Mutating a minibinder against 3-dehydroquinate dehydratase

The surface that the binder covered on 3-dehydroquinate dehydratase consisted of an exposed β-strand, its flanking loops and a neighboring helix. The strand offered backbone groups for hydrogen bonding, while the helix presented nonpolar side chains among positively charged arginines. None of the binders described here was made or assayed, and all structures and binding effects were computed.

The target sequence was: MSLLILQGPGIPPEGLPPVLPSRCAGHGIGRVSCGDVEAMAAALRAVPASDAALVLIEPGELQVPRSAIPSLRRTFDALPVPYIELHADGGAELEAWLHPQHGPMAVVVTPHDRARGYAMSLGIAARRLASIEDAEGADRSCPS

The starting design, a minibinder of 64 residues, was: GYITLKLFPDEEGAITLTLIFRDDGETLEMVALFDPNGNQLPLSLDYMSKEQRETYEAFVEARQ

Backbone model:
């Protein structure tokens, strides 16, 4: 299993915090840059076919036309894993206007401090991934 | 500005744990629990999910 990071448009050229670990709770980290709402929705729809167990979304300057809201909401509602929203530059929280039935497990807002935003978000993700791993390890430890 | 963490439960319950820090990310300014309507509840571990409690303890107990 892995952590998938989705990053919207307008994130600075460094894109990522200065110290992004290569792993989260011993699991791999995947990253996808999404240039618009259609790209982000497509990345979310691909999650069930992947090994991602958790998604971290930094929308950045993502623009969501009003006409796309029902489809985007359905995409989030169909997401079979938990997700975290990160807002490092003051963008509107998706949860606040999208109102999905499958809401985020956490929303992290760190104005002008993206590195801390990722550190806090990865800490939350690591605790969730470790909990999932412990549950799976208990199952795998049973005699076959 | 302030740093905010909102932690939602993963169960049917919809009680939100909100932590607000000063911009140093270490000085805890507020801890609050909210019901789905946005009404503040008394601060009690009984309202928190296991994961909310673990995160709360990680931030609050590290401050003492």
């Amino acid at each position: 299993m892995s952590l998938l990071i989705l990053q919207g448009p307008g994130i600075p050229p460094e894109g990522l915090p200065p110290v992004l670990p290569s792993r989260c709770a011993g699991h791999g980290i995947g990253r996808v840059s999404c240039g618009d709402v259609e790209a982000m929705a497509a990345a979310l729809r691909a999650v069930p076919a992947s090994d991602a167990a958790l998604v971290l979304i930094e929308p950045g300057e993502l623009q969501v036309p009003r006409s796309a809201i029902p489809s985007l909401r359905r995409t989030f509602d169909a997401l079979p894993v938990p997700y975290i929203e990160l807002h490092a530059d003051g963008g509107a929280e998706l949860e606040a206007w999208l109102h999905p039935q499958h809401g985020p497990m956490a929303v992290v807002v760190t104005p002008h401090d993206r590195a801390r935003g990722y550190a806090m978000s990865l800490g939350i993700a690591a605790r969730r991934l470790a909990s999932i791993e412990d549950a799976e390890g208990a199952d795998r430890s049973c005699p076959s | 500005g302030y740093i905010t963490l909102k932690l939602f439960p993963d169960e049917e319950g919809a009680i939100t744990l909100t932590l607000i820090f000063r911009d140093d990310g270490e000085t805890l300014e507020m801890v609050a629990l909210f019901d789905p309507n946005g009404n503040q509840l008394p601060l009690s571990l009984d309202y928190m999910s296991k994961e909310q409690r673990e995160t709360y303890e990680a931030f609050v107990e590290a401050r003492q």

The binder's first strand paired with the target through backbone hydrogen bonds, T4 to V109 and K6 to V107, and F8 in the following loop continued the pattern with M105. Binder residues I3, L5, F21 and F59 gathered around the target's M120. Salt bridges joined the binder's K6 to target E93, and its D10 and E51 to target R128. Each new design was made from the best so far, the incumbent, and compared with it. All mutations were in the binder, and every residue numbered above 64 belongs to the target.

Predicted binding to the target after E51R was about unchanged. E51, in the binder's helix, had both rested against target R128 and formed a salt bridge with it. Arginine kept the contact but brought two positive charges together. Since reversing the charge made so little difference, the salt bridge probably contributed little. The starting design remained the incumbent.

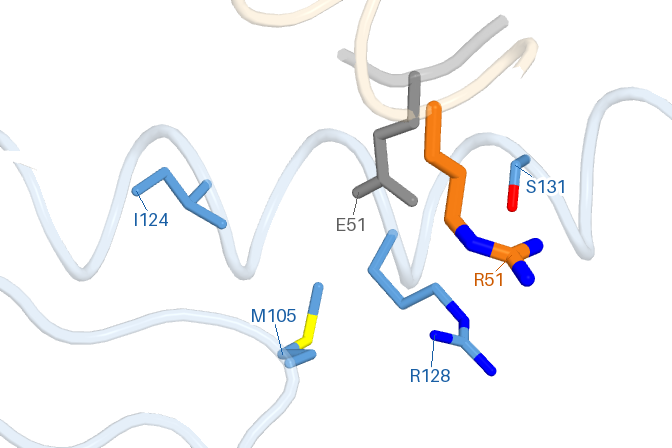
E51R is shown near target M105, I124, R128 and S131, with the old side chain in gray, the new one in orange and the target's residues in blue. Here and below, any dashes link polar atoms that lie close in one sampled model; only those that persist from model to model count as bonds in the text.

By the model's reckoning, F8L+E51R was about as good a binder as the incumbent. In the loop, leucine retained the phenylalanine's backbone hydrogen bond and its contacts with target P104, M105 and A106, but did not reach V107. R51 again lay beside R128. Elsewhere, binder K6 came against V107 and E11 paired with R128, while L5 lost V108 and M120. These gains and losses may have offset one another, and neither mutation was kept.

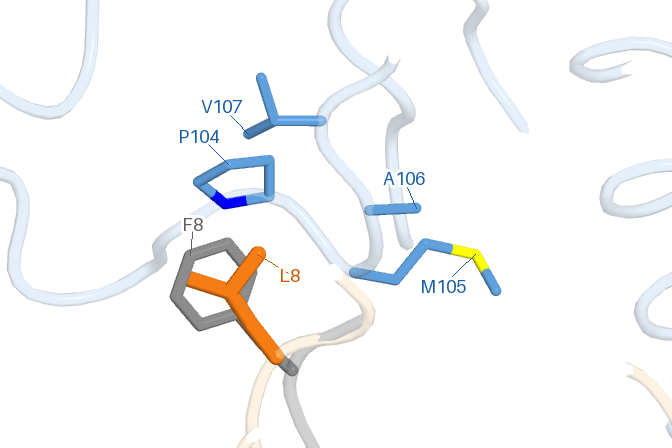
F8L is shown with target P104, M105, A106 and V107.

Introducing F8M into the binder left its predicted affinity essentially unchanged. Methionine lay against target P104 and M105 and preserved the backbone hydrogen bond, giving up A106 and V107. An aromatic ring thus seemed dispensable at position 8, at least when another sizable nonpolar side chain took its place. The incumbent stood.

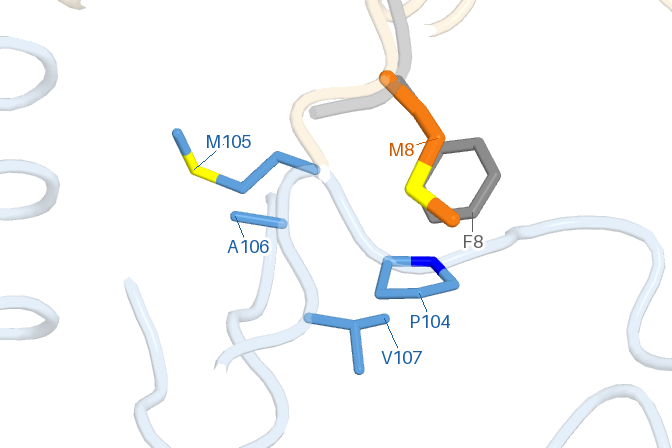
F8M is shown beside target P104, M105, A106 and V107.

Benchmarked against the incumbent, A58R ranked lower for predicted binding. A58, in the binder's helix, had only grazed target R127. The long arginine placed a positive charge near that residue, and binder L5 lost its contact with V108. Either repulsion or added bulk could have been responsible, and the mutation was dropped.

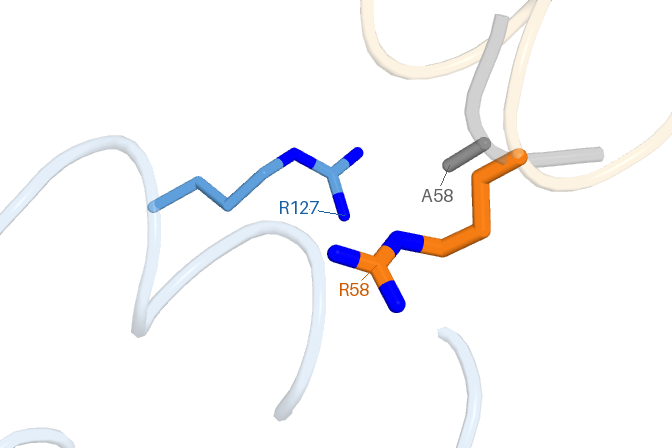
A58R is shown with target R127.

After Y2W+L5G, the binder was expected to bind far more loosely, and it could no longer be placed reliably on the target. Both positions lay in the first strand, where Y2 had merely brushed target V109 and P111, but L5 had nestled among V108, M120 and I124. Glycine removes that nonpolar side chain and tends to destabilize a strand, making L5G the likelier cause, although the two mutations were not separated. Both were discarded.

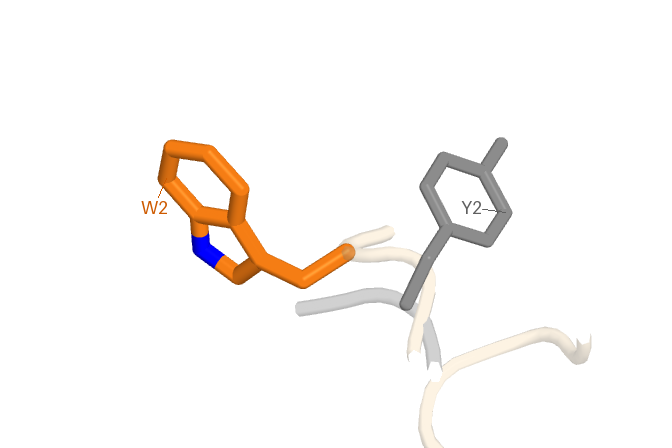
Y2W is shown with the variant laid onto the earlier design's pose and no target residue near enough to draw.

A62G+Q64D amounted to an upgrade in predicted binding. Position 62 lay near the end of the binder's helix and position 64 at the tip of the chain, and neither had a lasting contact with the target before or after mutation. The contacts therefore did not explain the gain, nor could it be assigned to one mutation. This design became the incumbent.

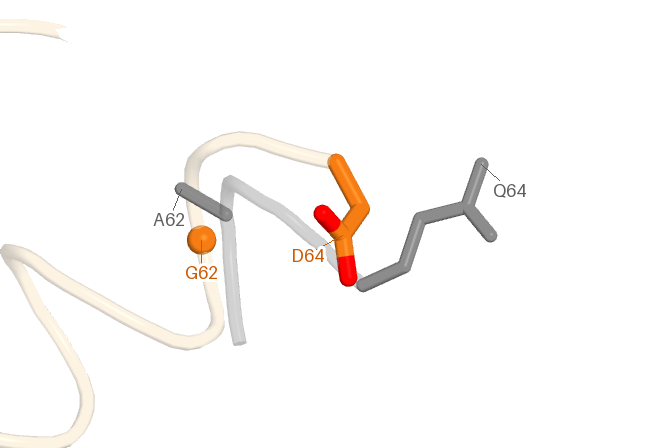
A62G+Q64D is shown with the old binder laid onto the new pose and no target residue near enough to draw.

Modelled binding after A58E was reduced. Where alanine had lightly touched target R127, glutamate formed a salt bridge with it, but the adjacent binder residue F59 lost contact with I124. Position 58 had now fared poorly with both charges, suggesting that a long charged side chain of either sign fitted badly between the helices. A new salt bridge need not repay a loss of nonpolar contact. Alanine stayed.

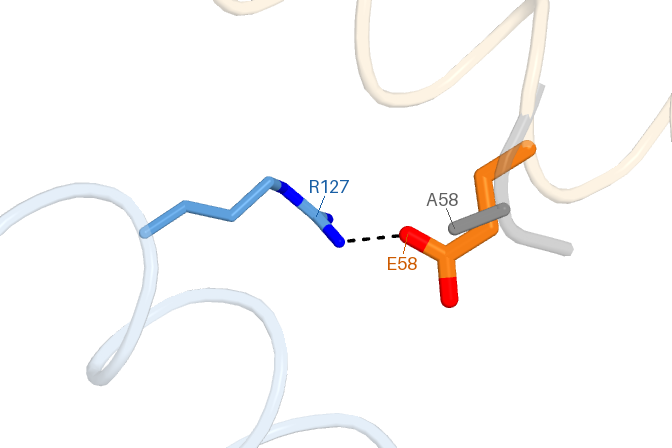
A58E is shown next to target R127.

The model judged L5T+E54D a far weaker binder than the incumbent and found no dependable bound arrangement for it. Binder L5 had leaned on target V108, while E54, in the helix, had scarcely reached R127. Threonine suits a strand but is smaller and more polar than leucine, and aspartate favors a helix less than glutamate does. Either could have mattered, though this was a second large loss involving L5. Neither mutation was retained.

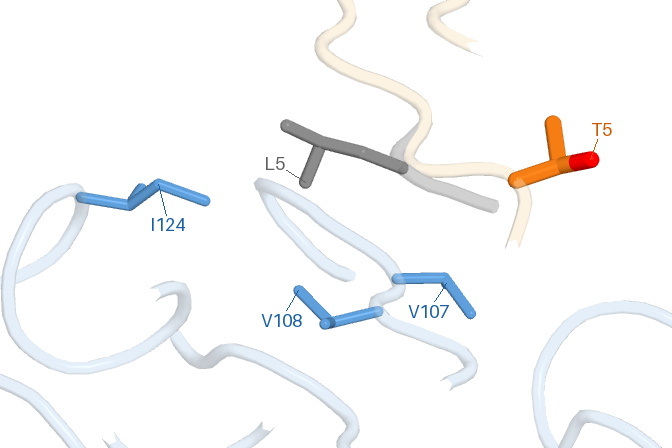
L5T is shown with target V107, V108 and I124, the variant laid onto the earlier design's pose.

Introducing F59A greatly decreased the binder's computed affinity and left its position on the target uncertain. The ring of F59 had extended from the binder's helix to target M120 and I124, a distance that alanine's methyl group could hardly span. Because this mutation came alone, it pointed directly to F59, most likely as a hydrophobic anchor. The incumbent kept its phenylalanine.

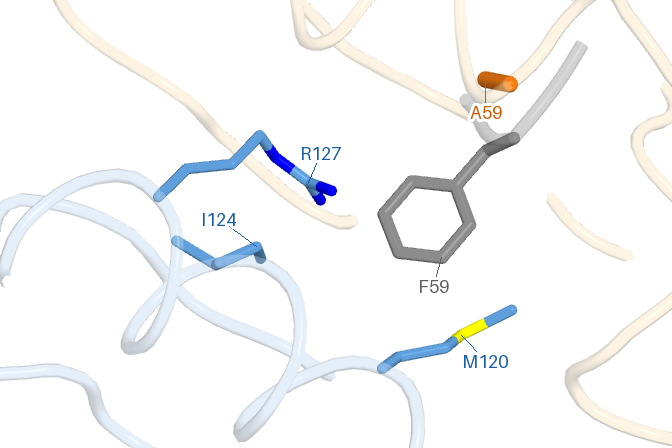
F59A is shown with target M120, I124 and R127, the variant laid onto the earlier design's pose.

E51R, now made on the design carrying A62G+Q64D, ranked above the incumbent for predicted binding. As before, arginine stayed against target R128 and replaced the salt bridge with a pairing of like charges. Farther away, binder T4 gained contact with V109 and F8 with E95, and D23 approached the similarly charged D113. Binder L5 lost V108, L7 lost I124, and D24 lost its backbone hydrogen bond to R116. These mixed changes gave no clear explanation, but a mutation that was neutral in one background had helped in another. E51R was carried forward.

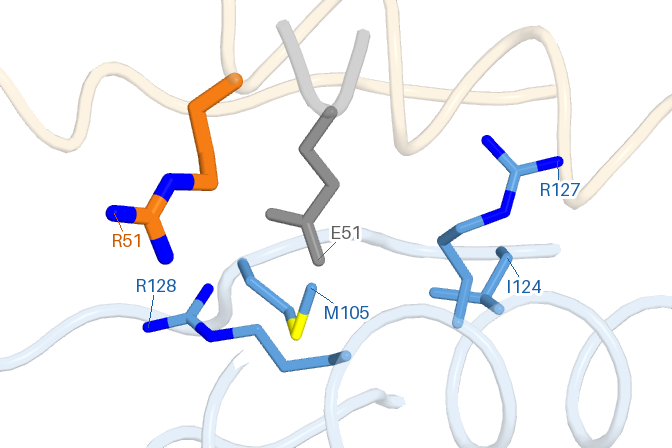
E51R is shown with target M105, I124, R127 and R128.

With I3V+F8A, the binder was predicted to hold the target more loosely. In the first strand, valine kept the isoleucine's contact with target T110 but fell short of M120. In the loop, alanine touched M105 and kept the backbone hydrogen bond, but lost the ring's contacts with E95, P104, A106 and V107. A new salt bridge from binder K6 to E95 apparently did not make up for the nonpolar surface removed. The share of each mutation was unknown, and both were dropped.

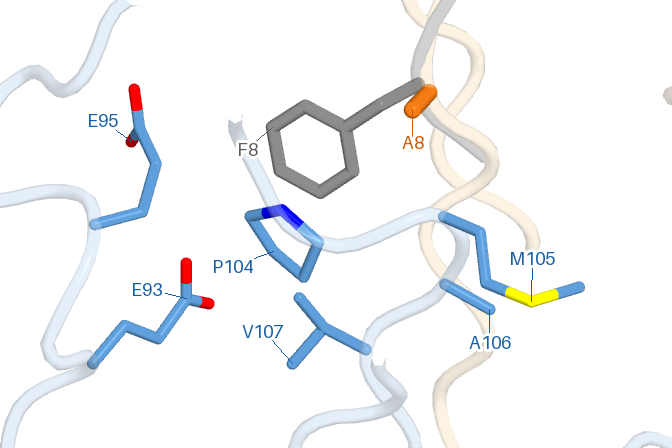
F8A is shown with target E93, E95, P104, M105, A106 and V107.

Q40E was a neutral mutation for predicted binding. It lay in a binder loop where neither glutamine nor glutamate made steady contact with the target, so the added charge had no evident partner across the interface. The incumbent was unchanged.

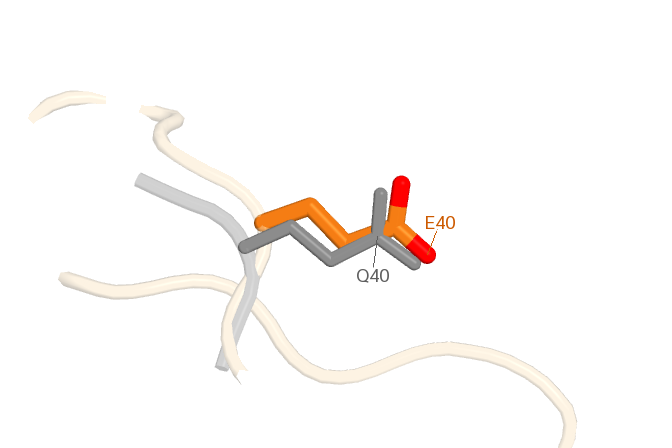
Q40E is shown with no target residue near enough to draw.

Computed binding after R63Y was improved. R63, at the end of the binder's helix, had touched target M120 while holding its positive charge near R116. Tyrosine lay against both residues and made a hydrogen bond to R116 involving the backbone, although binder I3 lost contact with M120. The gain plausibly came from exchanging a repelling charge for a neutral ring, which can sit comfortably against both methionine and arginine. R63Y joined the incumbent.

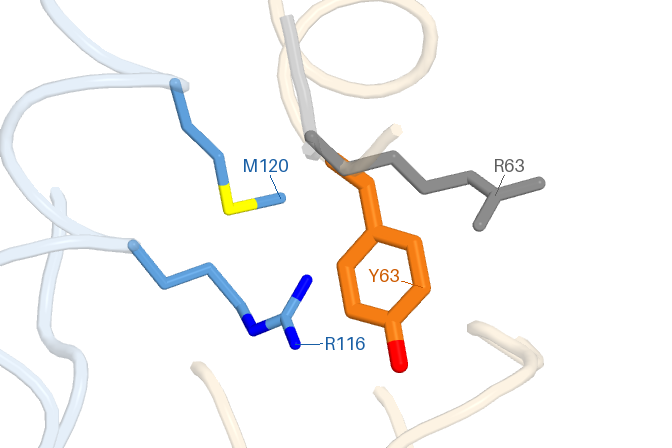
R63Y is shown with target R116 and M120.

By the model's estimate, T55F was a much weaker binder than the incumbent. T55, in the binder's helix, had rested on target I124, and phenylalanine reached both I124 and R127. However, the salt bridge that binder E57 made with R127 in the incumbent disappeared, as did T4's side-chain contact with V109. Binder I3 and D24 recovered their contacts with M120 and R116. The large ring may have crowded the two helices and shifted the interface, and the mutation was rejected.

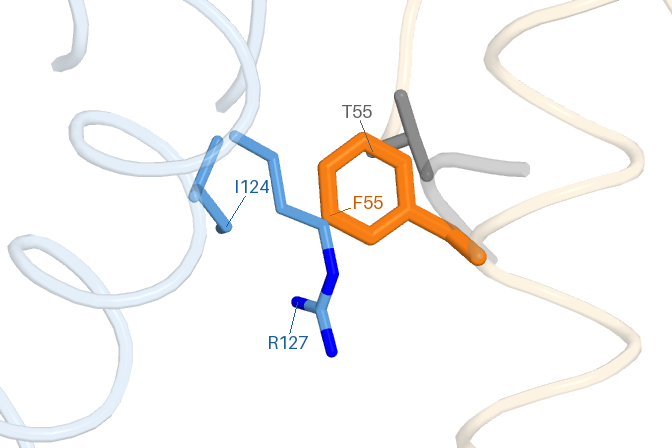
T55F is shown with target I124 and R127, the old binder laid onto the new pose.

Introducing F59I sharply decreased the predicted affinity. In the incumbent, F59 touched target V108, M120 and I124, whereas isoleucine made no lasting contact. Binder E57 also lost R127 and A58 lost I124, although D10 paired with R128 and D24 bonded to R116. Nonpolar character alone seemed insufficient here, perhaps because the shorter, β-branched isoleucine lacked the reach and flat shape of the ring. F59 was retained.

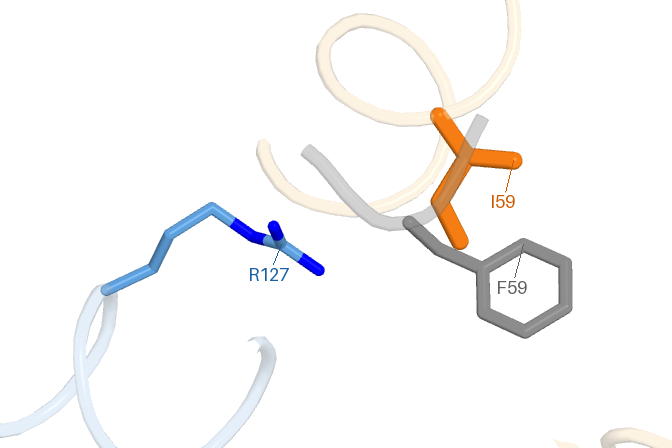
F59I is shown with target R127, the old binder laid onto the new pose.

Set against the incumbent, A58S+F59M ranked lower for modelled binding. A58 had by now settled against target I124 and R127, and the more polar serine kept only R127. Methionine at 59 held M120 and I124 but missed V108. The loss was smaller than with alanine or isoleucine at 59, consistent with a long, flexible side chain partly replacing the ring, though serine's effect could not be separated. Neither mutation was kept.

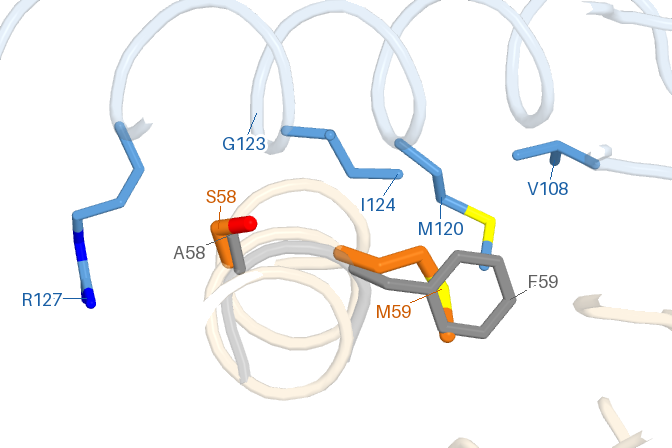
A58S+F59M is shown with target V108, M120, G123, I124 and R127.

After L5D, the binder was expected to bind much more weakly, and no trustworthy placement on the target emerged. In the incumbent, L5 only skimmed target A106, V107, V108 and I124, yet those surroundings were nonpolar. Burying a carboxylate there would be costly, and aspartate is also a poor strand former. Leucine may therefore have supported the pairing strand or the binder's fold more than its light contacts suggested. It stayed in place.

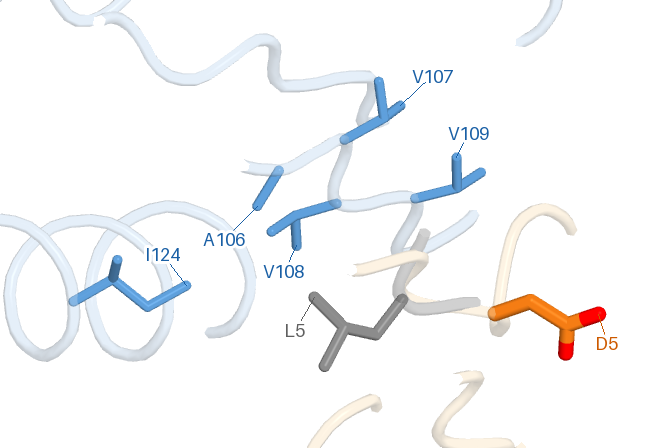
L5D is shown with target A106, V107, V108, V109 and I124, the variant laid onto the earlier design's pose.

L5K+A58R was a large downgrade in predicted binding, and the binder sat differently on the target. K5 formed a salt bridge with target E93, lay against V107 and shared a backbone hydrogen bond with it, taking the partners that K6 had in the incumbent. This suggested that the strand had slipped in register. R58 kept neither of alanine's contacts, with I124 or R127. Either mutation could have contributed, and both were discarded.

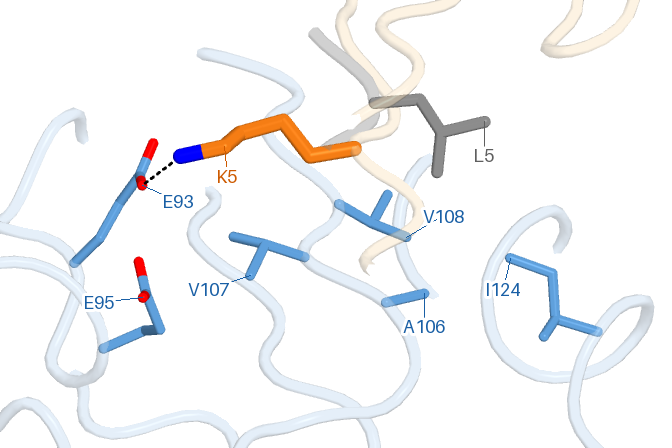
L5K is shown with target E93, E95, A106, V107, V108 and I124.

Predicted binding after E57L was greatly reduced. E57, in the binder's helix, had formed a salt bridge with target R127, while leucine found no steady partner. Binder A58 lost I124 and T4 no longer rested against V109, even as I3 gained M120 and L5 gained M120 and I124. The E57 salt bridge had also vanished with T55F and F59I, supporting the inference that it helped hold the helix in place. The mutation was not kept.

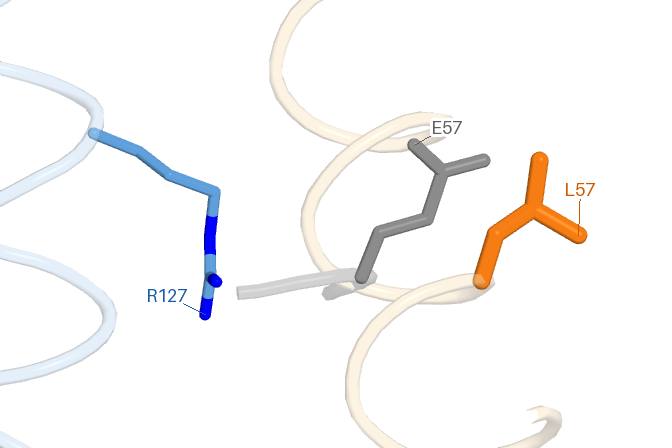
E57L is shown with target R127.

The best design overall carried E51R+A62G+R63Y+Q64D. It ranked far above the starting design for predicted binding, and its interface was modelled with confidence.

Its sequence was: GYITLKLFPDEEGAITLTLIFRDDGETLEMVALFDPNGNQLPLSLDYMSKRQRETYEAFVEGYD

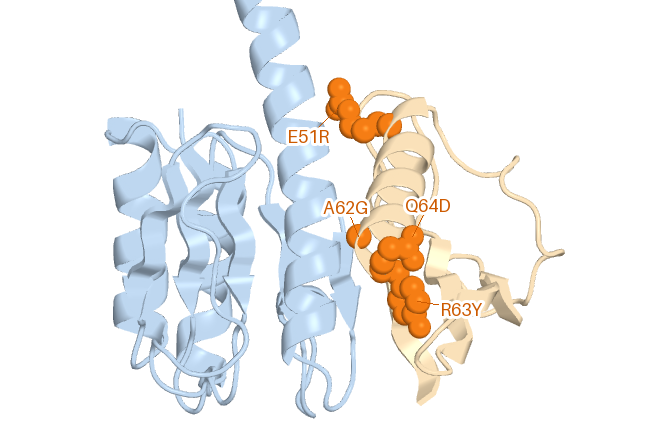
The whole final complex is shown with the target in pale blue, the binder in pale orange and the side chains that differ from the start as orange spheres.

The predictions favored a binder that paired a strand with the target's V107 and V109, through binder T4 and K6, and laid a helix across M120, I124 and R127. On the strand side, they favored leucine at binder position 5, since every design with glycine, threonine, aspartate or lysine there fell far behind, although only aspartate was tried alone. Position 8 accepted phenylalanine, leucine or methionine, while shortening positions 3 and 8 together was unfavorable.

On the binder's helix, the predictions favored phenylalanine at 59 against target V108, M120 and I124, glutamate at 57 opposite R127, and tyrosine at 63 beside R116 and M120, with compact residues at 55 and 58. Arginine at 51 helped only in the background of A62G+Q64D, and neither gain had a clear explanation in the contacts. The changes to avoid were polarity or charge at 5, a bulky ring at 55, loss of the acid at 57, a long charged side chain at 58, and removal of the aromatic ring at 59.